# A nanobody against a Sphingomonadaceae monooxygenase

A methionine at the end of a helix lay where all three binding loops of a nanobody converged. It belonged to the target, an antibiotic biosynthesis monooxygenase from Sphingomonadaceae, possibly represented here by a single domain. All structures and binding outcomes below were predicted by computer, and none was measured.

Target sequence: MISLMSVHTVAPGREEEYVAIQRMLWAKTWELEPETVRYEHYRATKPGQFVSILTFKDLAAFLEHQIADYHDDVAWDGLFIEHELQWIDPIPGAHTLAQSEIPPLPADIDEKRKVYADMLPSERPQWWGPILAHKEALA

Starting nanobody: QVQLVESGGGLVQVGGSLRLSCVVSGSSFDAYSVGWYRQAPGKRREMVADIMFRGNLNYAGSVKGRFTISRDNAKKTSYLQMNNVKPEDTGVYYCRLQLFQTYWGQGTQVTVSS

This is the structural model for those sequences.
Amino acid sequence: MISLMSVHTVAPGREEEYVAIQRMLWAKTWELEPETVRYEHYRATKPGQFVSILTFKDLAAFLEHQIADYHDDVAWDGLFIEHELQWIDPIPGAHTLAQSEIPPLPADIDEKRKVYADMLPSERPQWWGPILAHKEALA
Amino acid sequence: QVQLVESGGGLVQVGGSLRLSCVVSGSSFDAYSVGWYRQAPGKRREMVADIMFRGNLNYAGSVKGRFTISRDNAKKTSYLQMNNVKPEDTGVYYCRLQLFQTYWGQGTQVTVSS
């Protein structure tokens, strides 16, 4: 599994435009990408703030999402005053999904996919180490 | 070890121009969003301009039409071209590299004088 959280703060007065884009991305993703596990968009309580949770079955599914042509026509210019993307991991014992895994890149990966594969970290953050070790104690 | 090094700050006259540079090392660059933020004394750090990972551009309203952000992926470098500067553009300018983690440069001072 590969899970991500995005947080977007949208420019005042452009929230409906952002929502229209998110509806299109949501519809296209679920229509075209059967390896999508979660792809949900939320409005937060802070003005103009939106949160999205994305989960893909594996690296290949994540890369298919990133290279999909329907992204090429999205008019994001000027929409954001702030944006953030995080790799997030299921907490052992407090989640139904398997923990995130980022395998080594395939030797035959094409250049378009390789650019987006570099978005993912090559290693888990070190501070996750105590959390992962605690999983064995709970089991 | 990701490092971001800003340069090109300094004193500039009202209406003048300045070009800031940010060189990134220790990381891939192309997949990251790159941005320029500024902080005036006693204020929060605010976005000035950024380029999202898909190439989308964002500018603060106060700098739109005057500042231009660009990137050179081969050099792992981000640029902020500041034209027609105003006194309110005075502050410390920070380079930001963002994807799953946020990295900041140490900042470069820009002072606009009359």
């Amino acid at each position: 599994m590969i899970s991500l959280m995005s947080v977007h703060t949208v420019a005042p007065g452009r929230e409906e435009e952002y929502v229209a884009i998110q509806r299109m991305l949501w519809a296209k993703t679920w229509e075209l990408e059967p390896e999508t596990v979660r792809y949900e968009h939320y409005r937060a309580t802070k003005p103009g703030q939106f949160v999205s949770i994305l989960t893909f079955k594996d690296l290949a599914a994540f890369l298919e999402h990133q290279i999909a042509d329907y992204h090429d026509d999205v008019a994001w210019d000027g929409l954001f005053i702030e944006h953030e993307l995080q790799w997030i991991d299921p907490i052992p014992g407090a989640h139904t999904l398997a923990q995130s895994e980022i395998p080594p890149l395939p030797a035959d990966i094409d250049e378009k996919r390789k650019v987006y594969a570099d978005m993912l970290p090559s290693e888990r953050p070190q501070w996750w180490g105590p959390i992962l070790a605690h999983k064995e104690a709970l089991a | 070890q990701v490092q971001l090094v800003e340069s090109g700050g300094g004193l500039v006259q009202v209406g003048g121009s300045l070009r800031l540079s940010c060189v990134v090392s220790g990381s891939s660059f192309d997949a990251y969003s790159v941005g320029w933020y500024r902080q005036a004394p006693g204020k929060r750090r605010e976005m000035v301009a950024d380029i999202m990972f898909r190439g989308n551009l964002n500018y603060a309203g106060s700098v739109k039409g005057r500042f231009t952000i660009s990137r050179d992926n081969a050099k792992k470098t981000s640029y902020l071209q500041m034209n027609n500067v105003k006194p309110e553009d005075t502050g410390v300018y920070y380079c930001r590299l963002q994807l799953f983690q946020t990295y900041w440069g140490q900042g470069t001072q820009v002072t606009v004088s009359s």

Numbering runs sequentially along each chain, with no antibody scheme. The methionine, Met119, shared its helix with Glu111, Lys114, Val115, Tyr116 and Asp118. The site also took in a strand from Ile81 to Trp87, a loop from Val74 to Phe80, and helical residues including Gln66 and His71. Each mutant was made from the incumbent, the best design so far, and compared with it.

## Around the Met119 helix

The first mutant combined R54H and F100Y. In CDR2, the binder's Arg54 had hydrogen-bonded to target Gln66 and Tyr116 and rested against His71. In CDR3, Phe100 had occupied a largely hydrophobic patch including target Leu4, Leu85, Trp87, Met119 and Leu120. The pair was computed to be unfavorable, and no reliable pose emerged. Histidine's shorter reach or tyrosine's added hydroxyl could have been responsible.

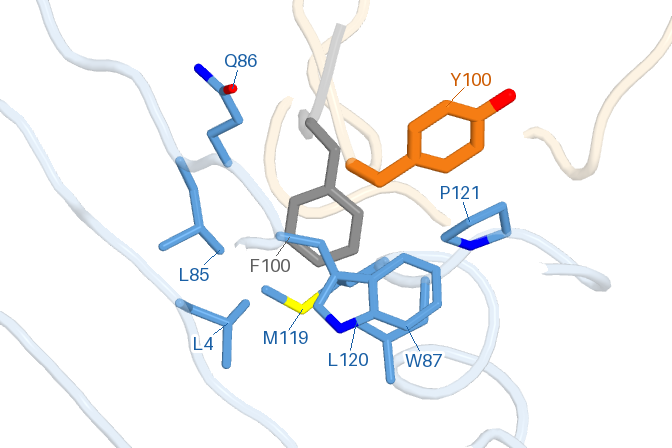
F100Y beside target Leu4, Leu85, Trp87 and Met119, with the old side chain gray, the new one orange and target residues blue. In every panel, a dashed line is a polar contact in that particular model; the discussion ignores those that don't recur across predictions.

D30N removed the charge from a CDR1 aspartate that only grazed target Val115. The modelled interaction was essentially unchanged. Asparagine made no lasting contact, suggesting a peripheral position.

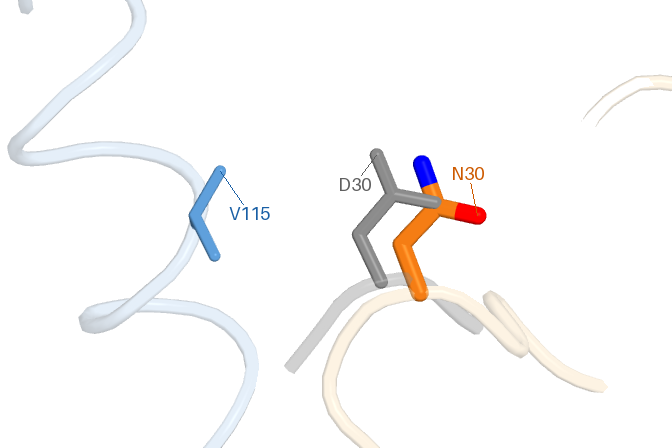
D30N near target Val115.

R54Q and N56E altered the binder's Arg54, with its bonds to Gln66 and Tyr116, and Asn56, which lay against target Trp76. The modelled interaction became much weaker, and the nanobody could not be placed with confidence. Losing a positive charge while adding a negative one may have been costly near the target's Asp77.

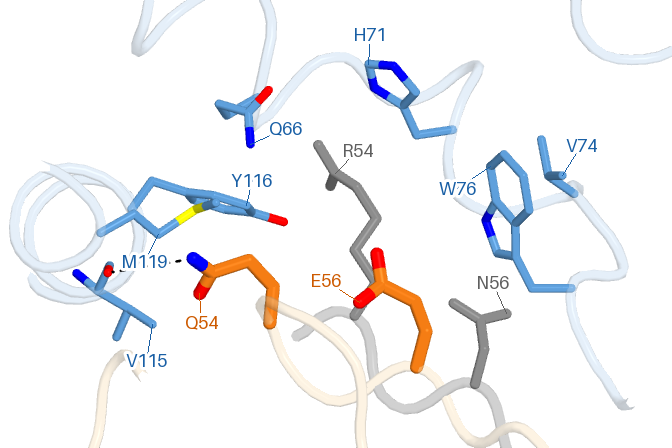
R54Q and N56E with target Gln66, His71, Trp76 and Tyr116.

F100S stripped away the ring that occupied the hydrophobic patch. This was computed to be about neutral. Serine still touched target Trp87 and formed a hydrogen bond to the Met119 backbone, so phenylalanine's broad packing apparently offered little net advantage.

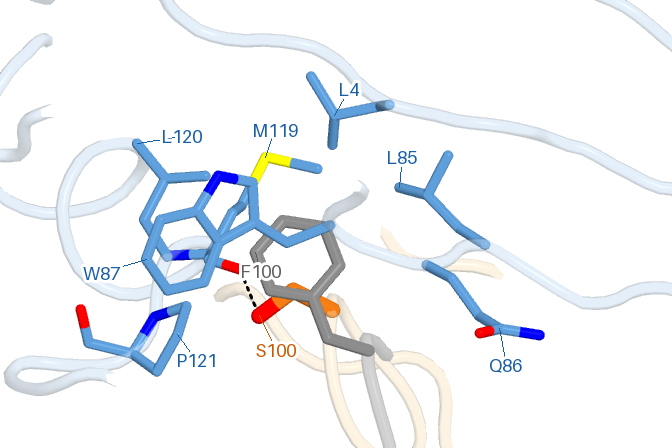
F100S among target Leu85, Trp87, Met119 and Leu120.

R96S and L99K changed two CDR3 residues: Arg96 had formed a salt bridge with target Glu82, and Leu99 had leaned on Met119. The combination was computed to be strongly unfavorable and gave no dependable pose. Either losing the ion pair or placing a charge against methionine could explain this.

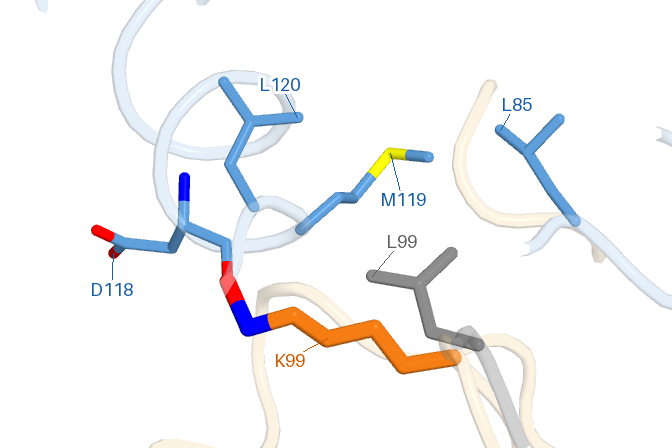
L99K near target Leu85, Asp118, Met119 and Leu120.

S28R and L99G replaced a CDR1 serine that brushed target Asp118 and the leucine on Met119. The modelled interaction got stronger, and this mutant became the incumbent. The binder's Arg28 formed a salt bridge with Asp118, despite the like charge of target Lys114 nearby. Gly99 made little contact, but its neighbor Phe100 gained packing on target Phe62 and a backbone hydrogen bond with Trp87. The new ion pair, a resettled CDR3, or both may have helped.

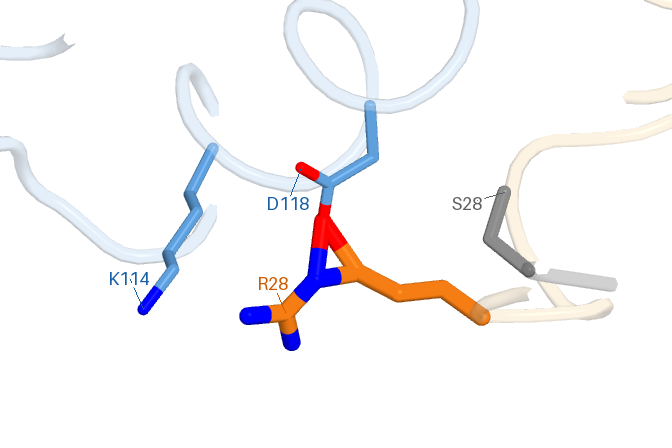
S28R with target Lys114 and Asp118.

## The strand, its preceding loop and the hydrophobic patch

D50P and F53Y altered CDR2, where Asp50 had hydrogen-bonded to target His83 and Phe53 had packed against Tyr116. The modelled interaction weakened greatly, leaving no trustworthy pose. Proline could not replace the polar bond and may have distorted the binder's strand, though the tyrosine could also have contributed.

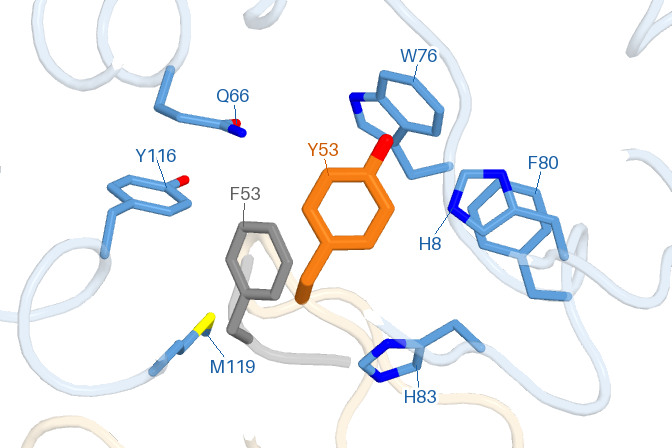
F53Y with target residues including Gln66, His83, Tyr116 and Met119.

N58Y and F100W enlarged two binder side chains. Asn58 had hydrogen-bonded to the backbone of target Gly78, Leu79 and Phe80, while Phe100 sat in the hydrophobic patch. Together they were computed to be highly unfavorable. No convincing pose was found, and crowding at either site was plausible.

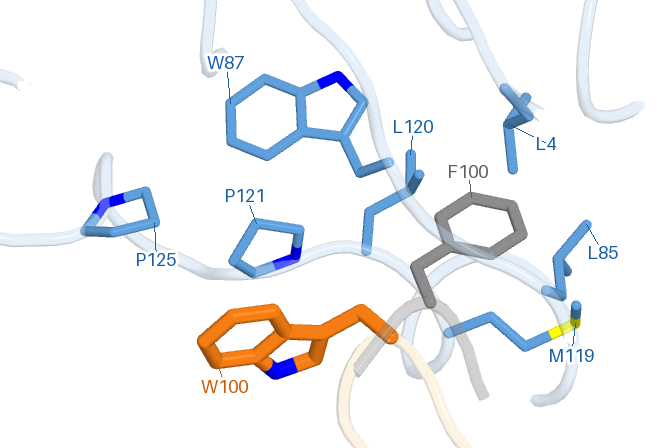
F100W among target Leu4, Leu85, Trp87, Met119 and Leu120.

F100L exchanged the ring in that patch for a smaller, aliphatic side chain. The mutation was computed to be favorable and was carried forward. Leucine kept the packing and the backbone bond with target Trp87, and added a backbone bond with Met119. The binder's Arg28 meanwhile traded its Asp118 salt bridge for a backbone hydrogen bond to that residue. Leucine probably let the main chain sit better than phenylalanine had, while covering more of the patch than serine.

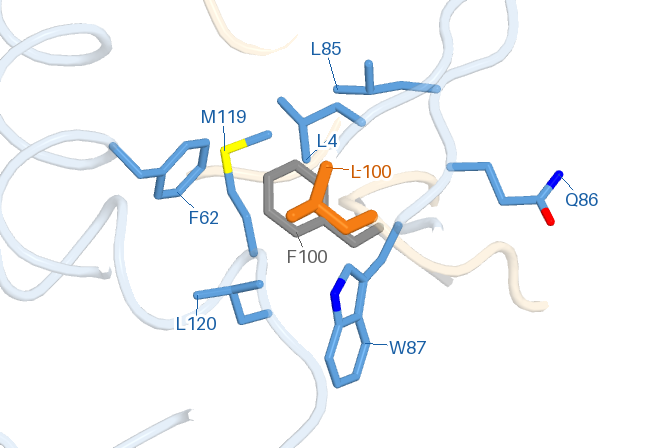
F100L among target Leu4, Phe62, Leu85, Trp87, Met119 and Leu120.

N58D converted the amide that bound the backbone of target Gly78 to Phe80 into a carboxylate. The modelled interaction got much weaker, with no reliable pose. Aspartate has nearly the same shape but cannot donate side-chain hydrogen bonds, and its charge probably sat badly near backbone carbonyls and target Asp77.

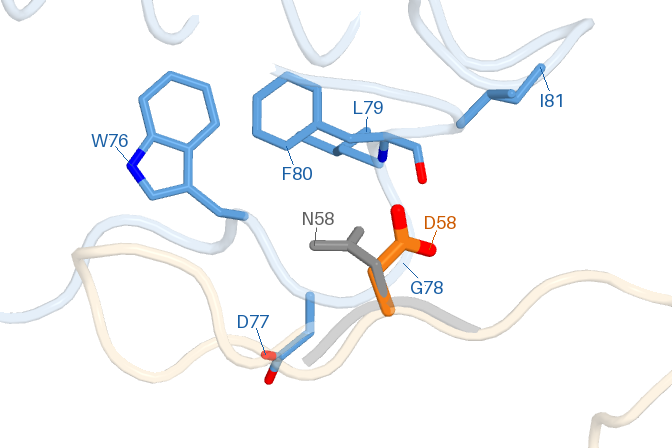
N58D laid onto the earlier design's pose, beside target Trp76 to Ile81.

## The helix face and the Asp77 loop

F29Y and A31Y introduced tyrosines into CDR1. Phe29 had scarcely reached target Asp118, whereas Ala31 had nestled against Val115, Tyr116 and Met119. The pair was computed to be strongly unfavorable. Tyr29 made no steady contact and Tyr31 touched only Val115. The binder's Arg28 shifted its salt bridge from target Glu111 to Asp118 and lost its backbone bond, suggesting that added bulk had displaced the loop.

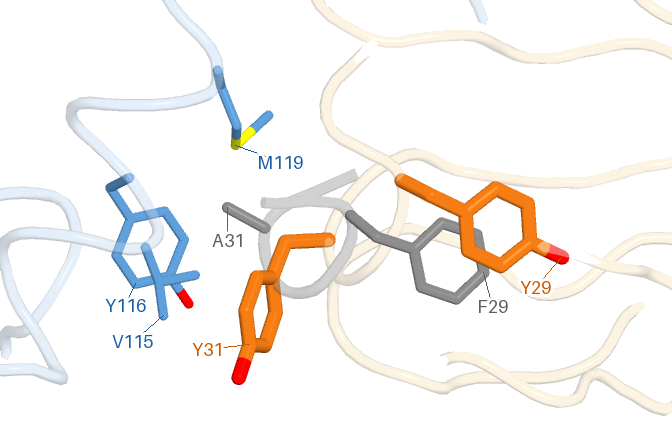
A31Y and F29Y with target Val115, Tyr116 and Met119.

L57Y changed a CDR2 residue whose backbone hydrogen-bonded to target Asp77 and Gly78. The modelled interaction stayed about the same. Both bonds persisted, presumably because neither involved the binder's side chain.

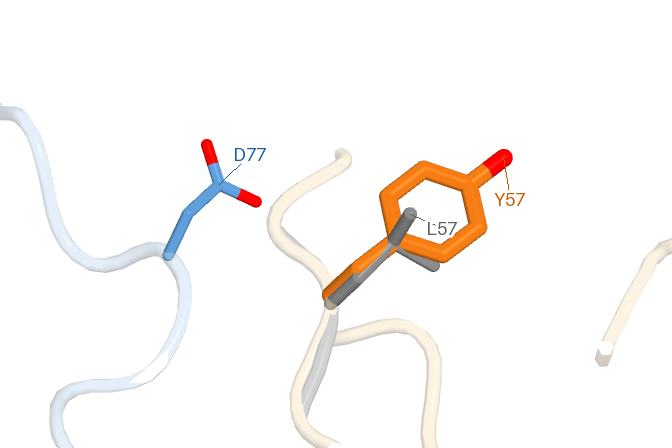
L57Y beside target Asp77.

F53L and G99I replaced the binder's ring on target Tyr116 and Met119, and the glycine that skimmed Leu85 and Met119. The modelled interaction became far weaker. Both new side chains packed on Met119, and Leu53 also reached Val115 and Tyr116, but the binder's Arg28 and Tyr32 lost hydrogen bonds to Asp118. Repacking around the methionine may have disturbed CDR1.

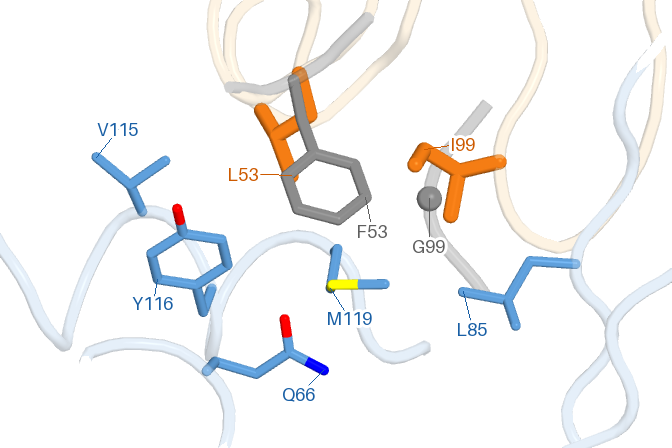
F53L and G99I with target Leu85, Val115, Tyr116 and Met119.

L57T returned to the residue whose backbone met target Asp77 and Gly78. It was computed to be unfavorable. Those bonds survived, but the binder's neighboring Asn56 lost its hydrogen bond to Asp77. Unlike leucine and tyrosine, threonine branches next to the backbone and may have altered the local conformation.

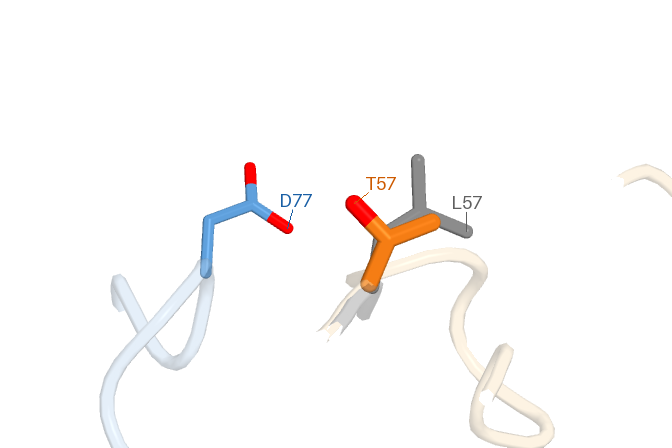
L57T beside target Asp77.

A31S and R96L changed the alanine tucked against the target helix and the arginine that bound target Glu82 and the His83 backbone. The combination was computed to be very unfavorable, and no confident placement resulted. Both mutants lacking Arg96 had now fared this way, which pointed to its salt bridge, although each carried a second mutation.

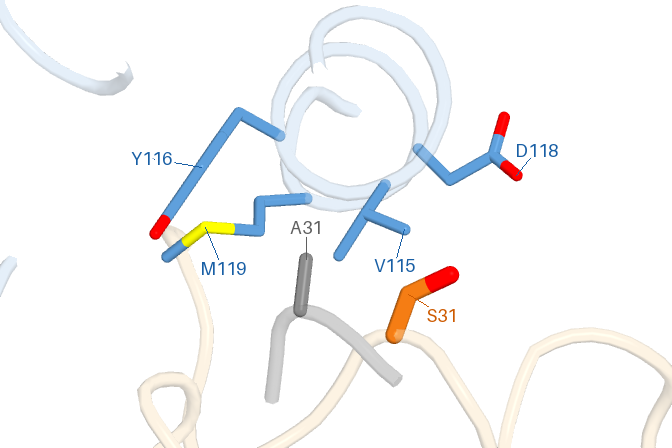
A31S with target Val115, Tyr116, Asp118 and Met119.

Y32H and N56S shortened two binder side chains. Tyr32 had packed on target Asp118 and bonded to its backbone, and Asn56 had touched Trp76 and bonded to Asp77 and the Val74 backbone. The modelled interaction got stronger, making this the new incumbent. His32 kept only the packing, while Ser56 bonded to the Trp76 backbone. The binder's Ser27 gained a bond to Asp118, and Arg54 exchanged a bond to Tyr116 for one to Gln66. Smaller residues may have seated the loops better, but their separate effects were unresolved.

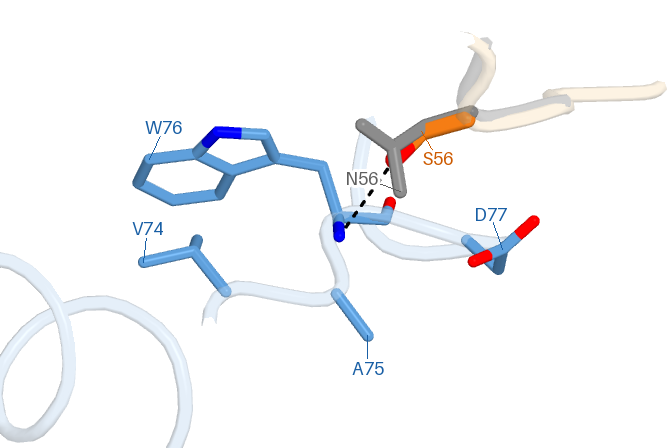
N56S beside target Val74, Ala75, Trp76 and Asp77.

R28S and D30V altered the CDR1 arginine, which paired with target Glu111 and touched Val115 and Asp118, and the aspartate grazing Val115. The change was computed to be roughly neutral. Ser28 hydrogen-bonded to Asp118 and Val30 packed on Val115. Either these contacts offset the lost salt bridge, or that bridge had been worth little so close to target Lys114.

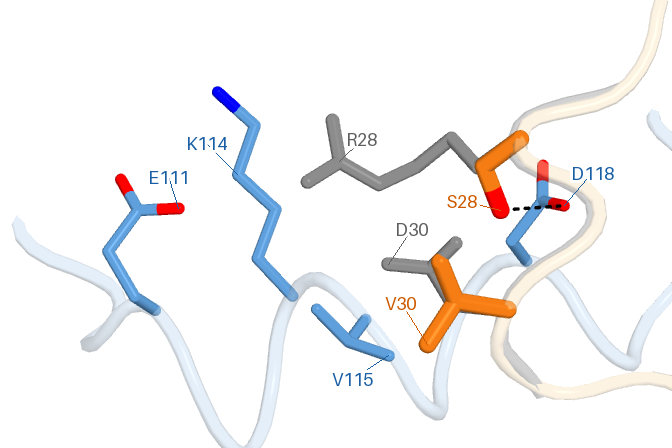
R28S and D30V with target Glu111, Lys114, Val115 and Asp118.

## The whole interface

The best design carried S28R, Y32H, N56S, L99G and F100L. Its modelled interaction was much stronger than that of the starting nanobody, and its interface was predicted with confidence.

Final nanobody: QVQLVESGGGLVQVGGSLRLSCVVSGSRFDAHSVGWYRQAPGKRREMVADIMFRGSLNYAGSVKGRFTISRDNAKKTSYLQMNNVKPEDTGVYYCRLQGLQTYWGQGTQVTVSS

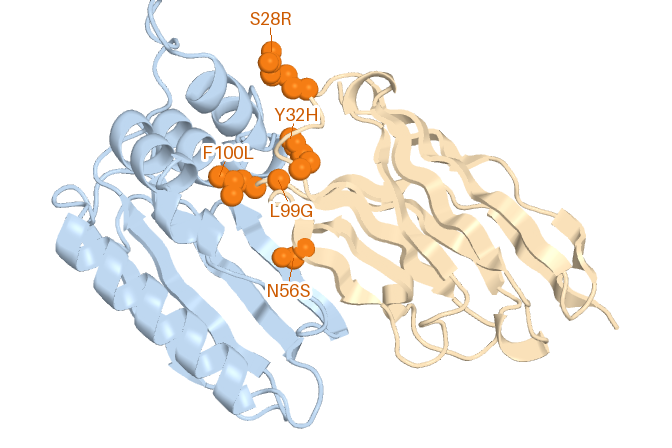
The final complex, with the target pale blue, the binder pale orange and side chains that differ from the start as orange spheres.

The clearest preferences came from single mutations. The predictions favored leucine at binder position 100, filling the patch between target Trp87 and Met119 while its backbone bonded to both. They also favored the neutral amide of Asn58 against the backbone of target Gly78 to Phe80. Position 57 bound through its main chain and accepted leucine or tyrosine more readily than threonine.

Paired mutations gave more tentative support to keeping the binder's Arg96 opposite target Glu82, Asp50 at His83, Arg54 at Gln66 and His71, and Phe53 on Tyr116. They favored small residues at binder positions 31, 56 and 99 and histidine at 32, while 28 and 30 seemed flexible. Overall, the predictions argued against placing new negative charge beside the Asp77 loop, removing the partner of Glu82, or crowding the Met119 helix.